# Fitting a minibinder to a Pseudomonas Rieske domain

The surface covered by this binder is a patch of loops and short stretches of strand on a Rieske domain-containing protein from Pseudomonas. It presents a mixture of charged side chains, nonpolar side chains and exposed backbone, and a helical minibinder of 94 residues lies across it.

Target sequence: MTFHAVASLDQLDEHRPLRVQAGTEDIVLVRQGERVRAYQANCPHEGAPLEQGAVCGGLLICPWHKAAFAVDEGAVCEPPALAGLRRHAVQVRDGQVWGDEQALPEAKDHSLTVDAHL

Starting binder sequence: GKSLADRLFDEFFEAAEKGDYKEQIKIVKKLIKHSKKIKDKDKKNHANAIIMAQIYHLVKSGYKFSEEERKILDEFAKENPNWKSFIDYLMALQ

A model of the two together, with the target as the first chain:
């Protein structure tokens, strides 16, 4: 287990990704209601810093271009994203957000635009 | 401390909760104008992402852009060609 305390829940605005450090890994936190999700901090296309993006309507919008990513299952922005975001496990305990330094196994389930065949 | 872009994002959602499309559009126009003046590339990219999130929200809420508003979006896409495909996507949702 490599969970780190990375933020308080009160730091999370529902429309702004928050870049934090879990051990040696930078991740972004996205709050949607009571859920907090964590992703790789840099866009897989051109390395855009995702904390400079925005969140609206279940989409994480890359600040540079070409990519919007579903924050949860079911939303697809077609095209042009080629790969989805690596996810990290998150726990919320007494208003504290804990993020796992290790990414979850690479899975197509969180990549909606590149994996349209799935 | 919040930036003007971040404050305008907050104000946008306050207007959205009231169903005030006129105020939402006013805010989008103001942020587009502000973004043109931003010299710092990272701050400009952040402001533009907020603009796109606002446009996305308007489309998903059922708002239909007027001819004048579409002209503004077309000019934004011309000045920021990296966003043209996303704007086309959003317009296809209408």
């Amino acid at each position: 287990m490599t969970f780190h305390a990375v933020a308080s829940l009160d730091q999370l605005d529902e429309h702004r990704p928050l870049r934090v450090q879990a051990g040696t890994e930078d991740i972004v936190l996205v709050r949607q209601g009571e859920r907090v999700r964590a992703y790789q901090a840099n866009c897989p296309h051109e390395g855009a810093p995702l904390e400079q993006g925005a969140v609206c309507g279940g989409l994480l919008i890359c600040p540079w271009h070409k990519a919007a990513f579903a924050v949860d299952e079911g939303a697809v922005c077609e095209p042009p994203a080629l790969a989805g975001l690596r996810r990290h496990a998150v726990q919320v305990r007494d208003g504290q957000v804990w993020g796992d330094e290790q990414a979850l196994p690479e899975a197509k389930d969180h990549s909606l635009t590149v994996d349209a065949h799935l | 401390g919040k930036s003007l872009a971040d404050r305008l994002f907050d104000e946008f959602f306050e207007a959205a909760e009231k169903g005030d499309y006129k105020e939402q559009i006013k805010i989008v126009k103001k942020l587009i104008k502000h973004s043109k003046k931003i010299k710092d590339k990272d701050k400009k990219n952040h402001a533009n992402a907020i603009i796109m999130a606002q446009i996305y929200h308007l489309v998903k809420s059922g708002y239909k852009f007027s001819e004048e508003e579409r002209k503004i979006l077309d000019e934004f896409a011309k000045e920021n060609p990296n966003w043209k495909s996303f704007i086309d996507y959003l317009m296809a949702l209408q």

Nothing here has been tested at the bench: all structures and all effects on binding are a model's predictions.

In the starting complex, binder helix 1 lies against target H15, R16, A54 and C56. Helix 3 runs past target Q52, G53, G57, L59, P63 and W64, while helix 5 meets target I61 and H65. Each variant is made from the working design, meaning the best design so far, and is compared with it. Mutations always refer to the binder.

## Helix 1 and its neighbours on helix 3

If D6→E + A49→L is introduced, the predicted verdict for binding is impairment. Binder D6 holds target R16 through a salt bridge, a backbone hydrogen bond and packing, while binder A49 rests on target G53. Glutamate keeps the charge but moves it outward, and leucine adds considerable bulk. The variant cannot be placed reliably on the target, so its contacts are unknown, and either mutation could be responsible.

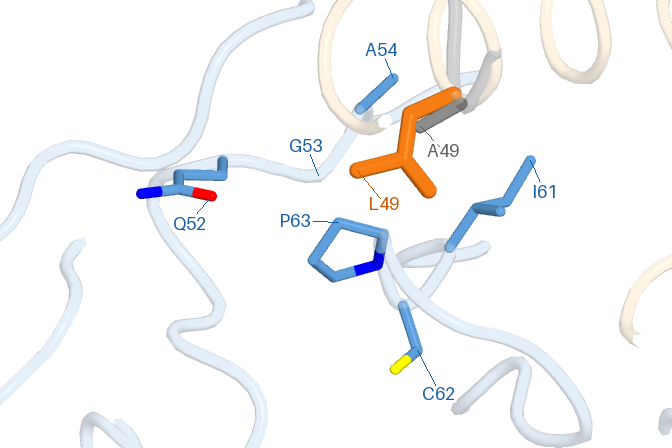
A49→L near target G53, A54, I61 and P63, with the variant laid onto the earlier pose, the old side chain in gray, the new one in orange and target residues in blue. Only one of the repeated predictions is pictured each time, with dashes for its possible hydrogen bonds; the text goes by what most predictions agree on, which may be fewer bonds.

In silico, D6→Q + D42→N should lower affinity for the target. Both mutations replace an acid with a neutral amide. Glutamine cannot reproduce the salt bridge from binder D6 to target R16, and asparagine alters the helix 3 residue that leans on target Q52. The missing charge pair is a plausible cause, but the mutations come together and yield no trustworthy complex to inspect.

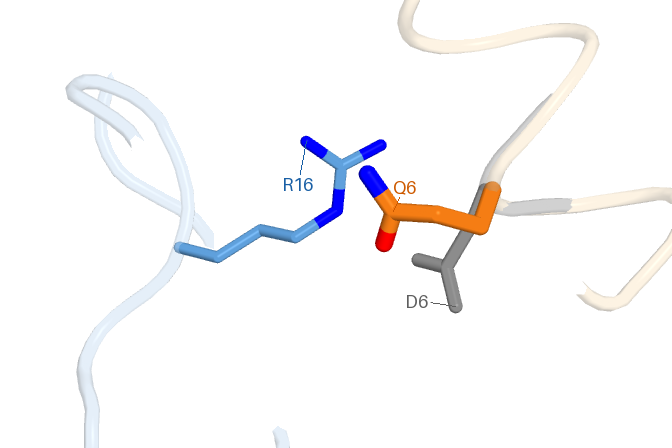
D6→Q beside target R16, with the variant superimposed on the earlier pose.

The computed binding call for D10→I is a loss. Binder D10, one helical turn from D6, also forms a salt bridge with target R16, although it sits near the like charge of target D13. Isoleucine removes both the attraction and the repulsion, and the binder's placement becomes uncertain. This suggests that the salt bridge is worth more than the repulsion costs.

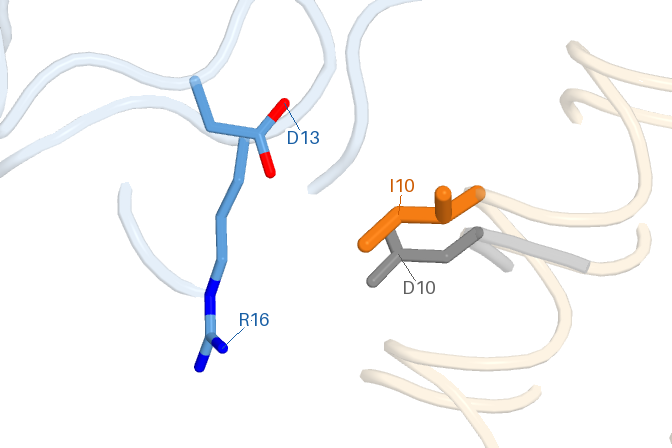
D10→I with target D13 and R16.

The F9→H variant is predicted to bind the target less avidly than the working design. On helix 1, binder F9 packs against target H15 and A54. Histidine is also a flat ring, but it is smaller and more polar, so it may fill that space poorly. No dependable binding arrangement emerges to confirm this.

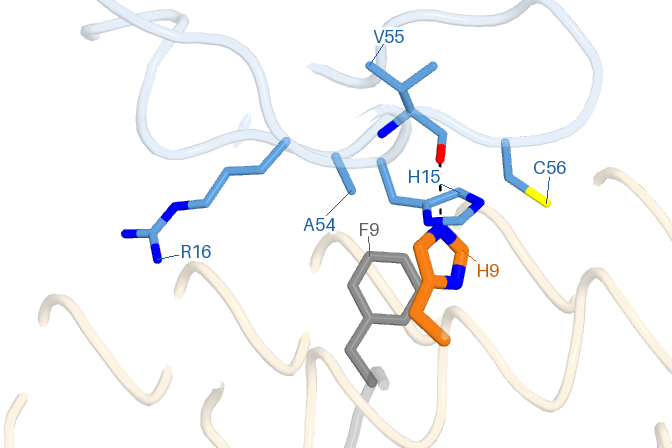
F9→H among target H15, R16, A54, V55 and C56.

For binding to the target, D10→S is modelled as harmful. Serine is small and can form hydrogen bonds, yet it lacks the charge with which binder D10 pairs with target R16. The complex is again poorly defined. Taken with the isoleucine result, this implies that polarity alone is no substitute for the carboxylate. The starting sequence remains the working design.

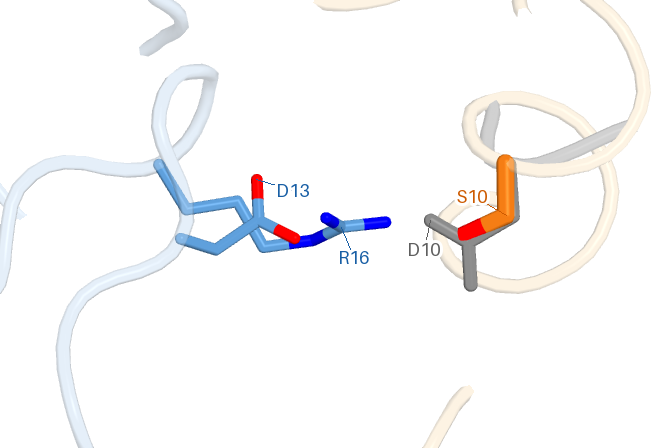
D10→S near target D13 and R16, with the variant overlaid on the earlier pose.

## The patch at target H15 and C56, and the helix 5 flank

If F13→Y + I50→V is introduced, binding is expected to suffer. Binder F13, on helix 1, lies against target H15 and C56, whereas binder I50, on helix 3, only grazes target A54. The first mutation adds a hydroxyl to a packing ring, and the second trims a nonpolar side chain. With no reliable structure for the variant, their effects remain unexplained, and neither is kept.

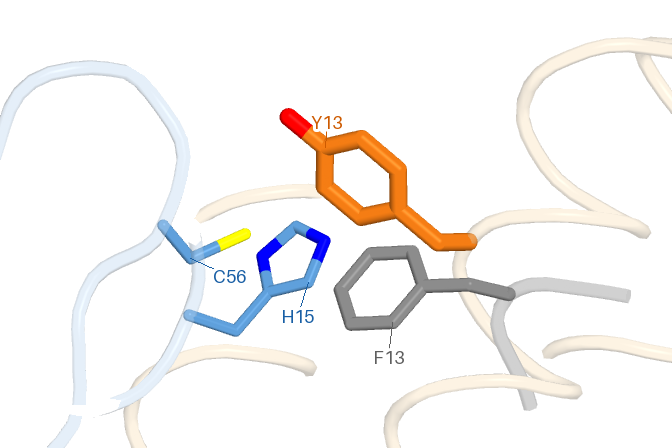
F13→Y next to target H15 and C56.

In silico, F13→W + Y89→K should raise affinity for the target greatly. Binder W13 keeps the packing on target H15 and C56 and brings a broader ring to it. On helix 5, binder Y89 only skims target C77 and E78, but K89 forms a salt bridge with that glutamate. Elsewhere, binder F9 takes up packing on target R16 as binder D6 gives it up, and binder D42 stops packing on target Q52.

A larger aromatic surface and a new charge pair could both contribute, and no variant separates them. Both mutations enter the working design.

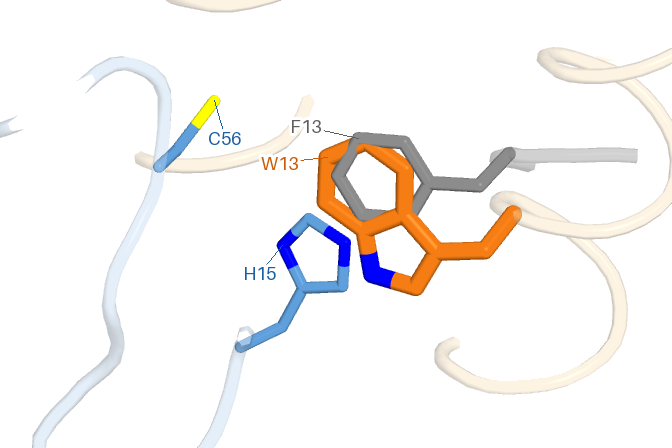
F13→W next to target H15 and C56.

The predicted binding call for D10→F + S85→T is a large loss. Phenylalanine puts a bulky, uncharged ring where binder D10 pairs with target R16. Threonine adds a methyl branch where binder S85, on helix 5, rests against target K66. The model finds no convincing way to seat this variant. Earlier results make position 10 the likelier culprit, though a cost from threonine cannot be excluded.

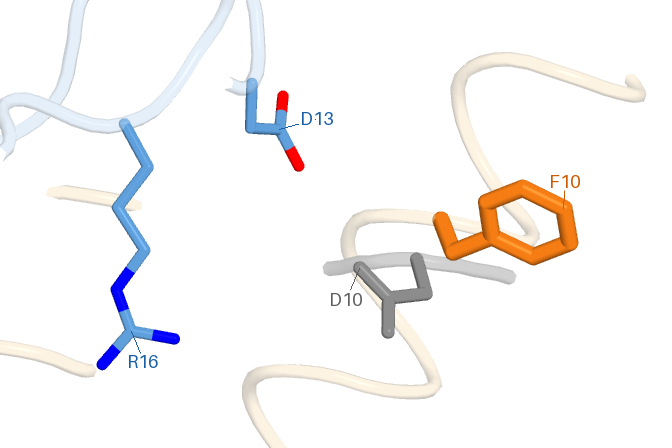
D10→F with target D13 and R16.

## The middle of helix 3 and the surrounding rim

The A49→V variant is expected to bind the target more avidly than the working design. At this stage binder A49 touches target G53 and P63. Valine keeps those contacts and also reaches target A54 and I61, while binder N45 loses its packing on target P63. The added methyl groups appear to fill spare room on a nonpolar patch. The earlier leucine may have been too large, but its pairing with D6→E leaves that open. V49 is carried forward.

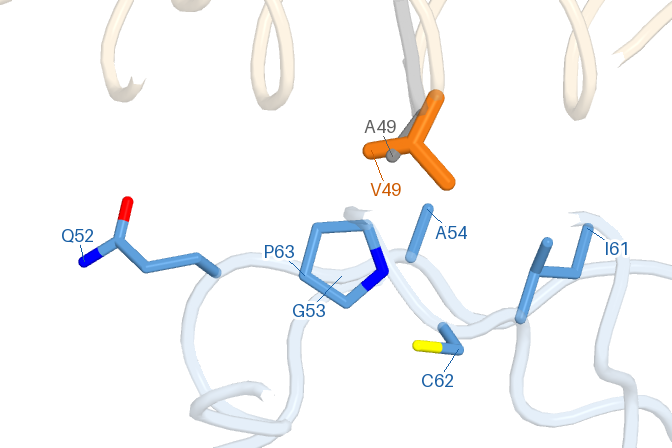
A49→V among target Q52, G53, A54, I61, C62 and P63.

For binding to the target, L90→M is predicted to be harmful. Binder L90 on helix 5 packs against target L118, and methionine does the same, so the contacts do not explain the difference. One possibility is that the more flexible methionine costs more to hold in place. Leucine stays.

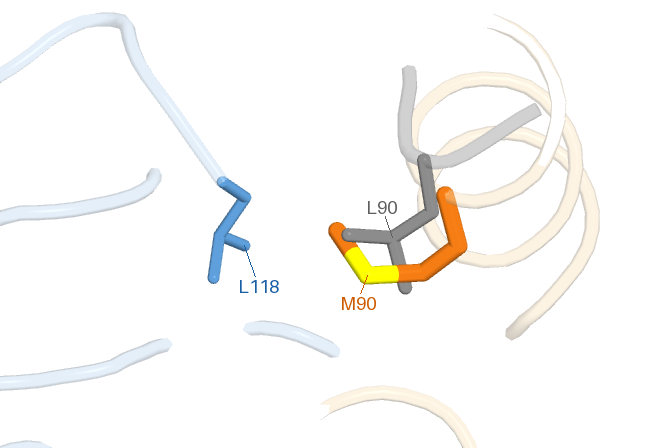
L90→M beside target L118.

If D6→T is introduced, the computed verdict for binding is severe impairment. Binder D6 engages target R16 through a salt bridge and a backbone hydrogen bond, whereas threonine hardly reaches it. Binder F9 also loses its packing on target A54. The unfavorable closeness of binder K2 to target R16 disappears, but that relief evidently does not compensate. Because this mutation stands alone, it points to the importance of D6 more directly than the earlier pairs do.

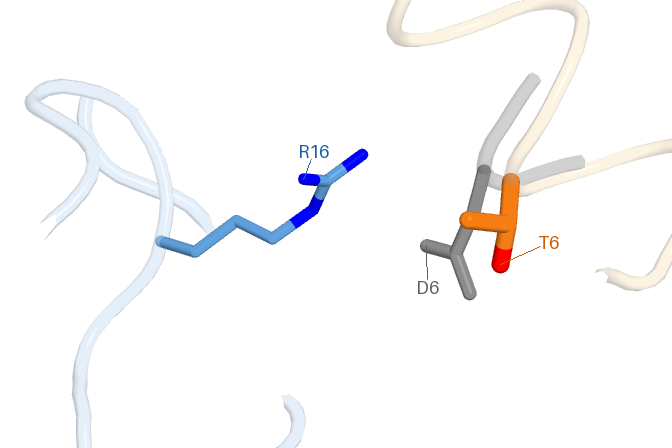
D6→T beside target R16.

In silico, S85→V should leave affinity for the target about where it is. Binder S85 packs against target K66, while valine makes only glancing contact with it. That this contact can loosen with little effect suggests it contributes little. The working design keeps serine.

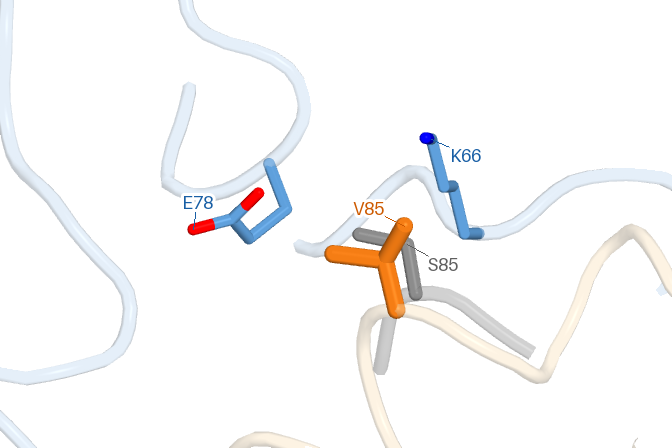
S85→V near target K66 and E78.

The modelled binding call for A53→S + K60→I is a loss. Both positions lie on helix 3. Binder A53 lightly brushes target A54, C56 and I61, and serine brushes only A54 and C56. Binder K60 donates a hydrogen bond to the backbone of target H117, which the isoleucine side chain cannot do; it merely grazes target G57. Packing between binder F9 and target A54 is lost too. The cost could come from the missing hydrogen bond, from a hydroxyl in nonpolar surroundings, or from both.

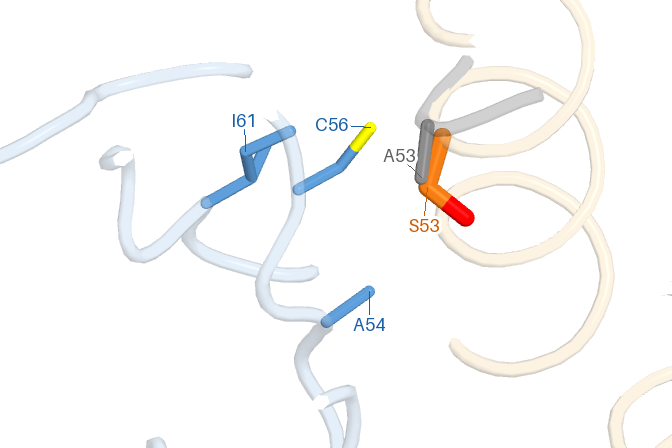
A53→S facing target A54, C56 and I61.

## Around target R16 and G57

The F9→Y variant is predicted to bind the target more avidly than the working design. Tyrosine preserves the ring's packing on target H15 and R16 and adds a hydrogen bond to the backbone of target H15, although packing on target A54 is lost. Binder K60 also gains a hydrogen bond to the backbone of target G57. Unlike histidine, tyrosine supplies a polar group while keeping the full six-membered ring, which probably explains their different outcomes. Y9 joins the working design.

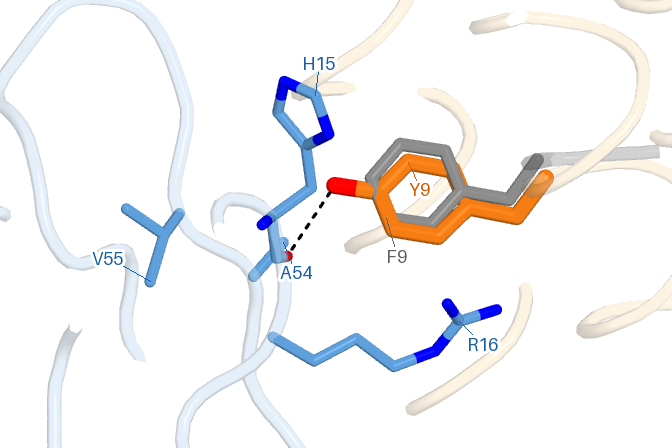
F9→Y among target H15, R16, A54 and V55.

For binding to the target, D10→E is computed to be very harmful. The charge is unchanged, yet binder E10 makes no lasting contact with the target, so the salt bridge from this position to target R16 is gone. Farther away, binder Y56 loses its packing on target L118, and binder K60 loses its hydrogen bond to target G57. Binder D6 regains packing on target R16 and binder K2 is no longer close to that arginine, but neither change rescues the variant. Position 10 seems to need the reach of aspartate as well as its charge.

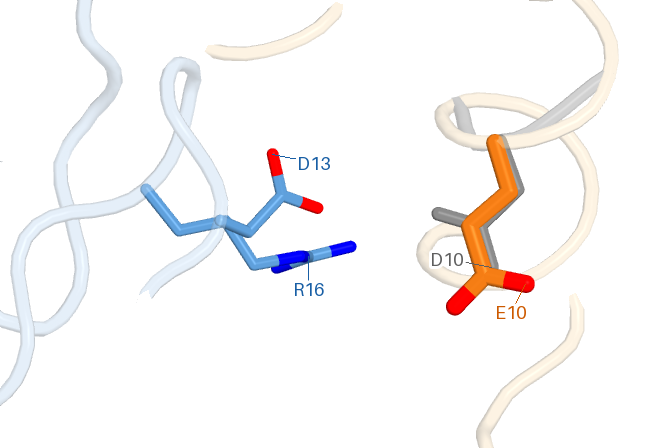
D10→E with target D13 and R16.

If Y56→K + K89→N is introduced, the expected result is weaker binding. On helix 3, binder Y56 spreads over target C56, G57, L59 and L118 and forms a hydrogen bond to the backbone of target H117. Lysine retains such a bond, but its slender chain packs only on target C56. Binder N89 has no stable partner, so the salt bridge and packing with target E78 vanish, and the bond from binder K60 to target G57 goes as well. Either mutation could account for the decline, and both are dropped.

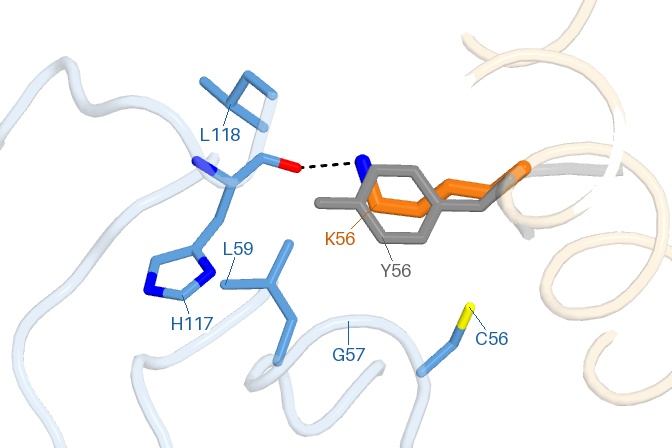
Y56→K among target C56, G57, L59, H117 and L118.

In silico, Y9→A should lower affinity for the target sharply. Cutting binder Y9 back to a methyl group removes its packing on target H15 and R16 and its hydrogen bond to the H15 backbone, leaving only a faint touch on the arginine. Binder D6 picks up packing on target R16, apparently to little benefit. Alongside the histidine and tyrosine results, this argues that a large aromatic side chain matters here. Tyrosine stays.

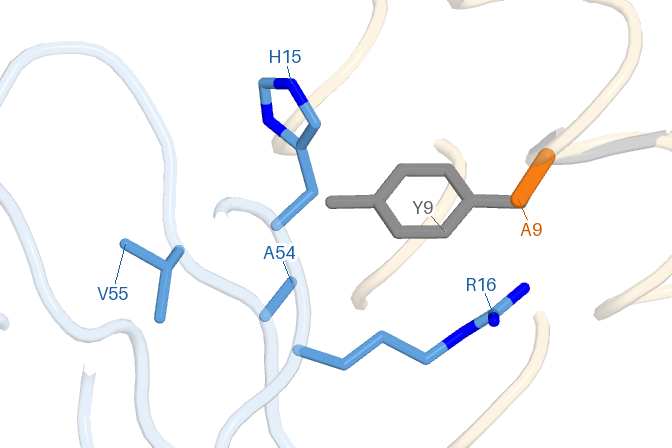
Y9→A among target H15, R16, A54 and V55.

## The whole interface

The best design overall carries F9→Y + F13→W + A49→V + Y89→K. It is predicted to bind far better than the starting design, and its interface is modelled with confidence.

Final binder sequence: GKSLADRLYDEFWEAAEKGDYKEQIKIVKKLIKHSKKIKDKDKKNHANVIIMAQIYHLVKSGYKFSEEERKILDEFAKENPNWKSFIDKLMALQ

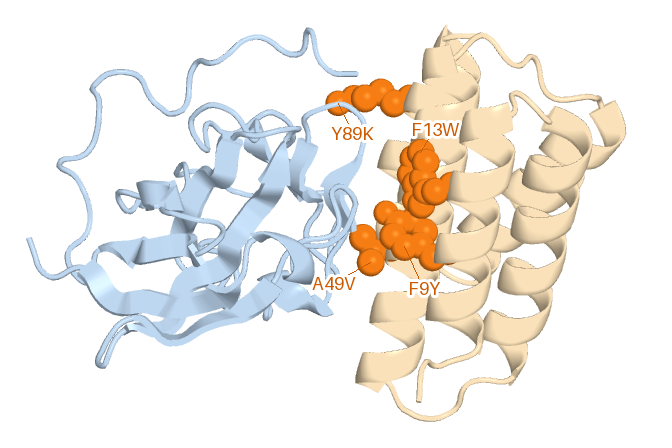
The final complex, with the target in pale blue, the binder in pale orange and the side chains that differ from the start as orange spheres.

The predictions favor a binder that surrounds target H15 and R16 with short acids and large rings. Aspartates at binder positions 6 and 10 both pair with the arginine, and every variant that replaces either fares worse. At position 9, tyrosine is the best residue tried, combining packing with a hydrogen bond to the target backbone. Tryptophan at binder position 13, over target H15 and C56, and lysine at binder position 89, opposite target E78, are favored as a pair, with their separate shares unknown.

Along helix 3, the predictions favor a compact, branched valine at position 49, against target G53, A54, I61 and P63. They also support keeping binder Y56 for broad packing and binder K60 for hydrogen bonding to the target backbone, though that evidence comes from paired mutations. On helix 5, leucine is preferred to methionine at position 90, while position 85 accepts serine or valine about equally.

For predicted affinity, the main changes to avoid are neutralizing the acids that face target R16 and shrinking the ring at binder position 9. Conservative swaps also deserve caution, since lengthening binder D10 by a single methylene is among the most damaging changes modelled.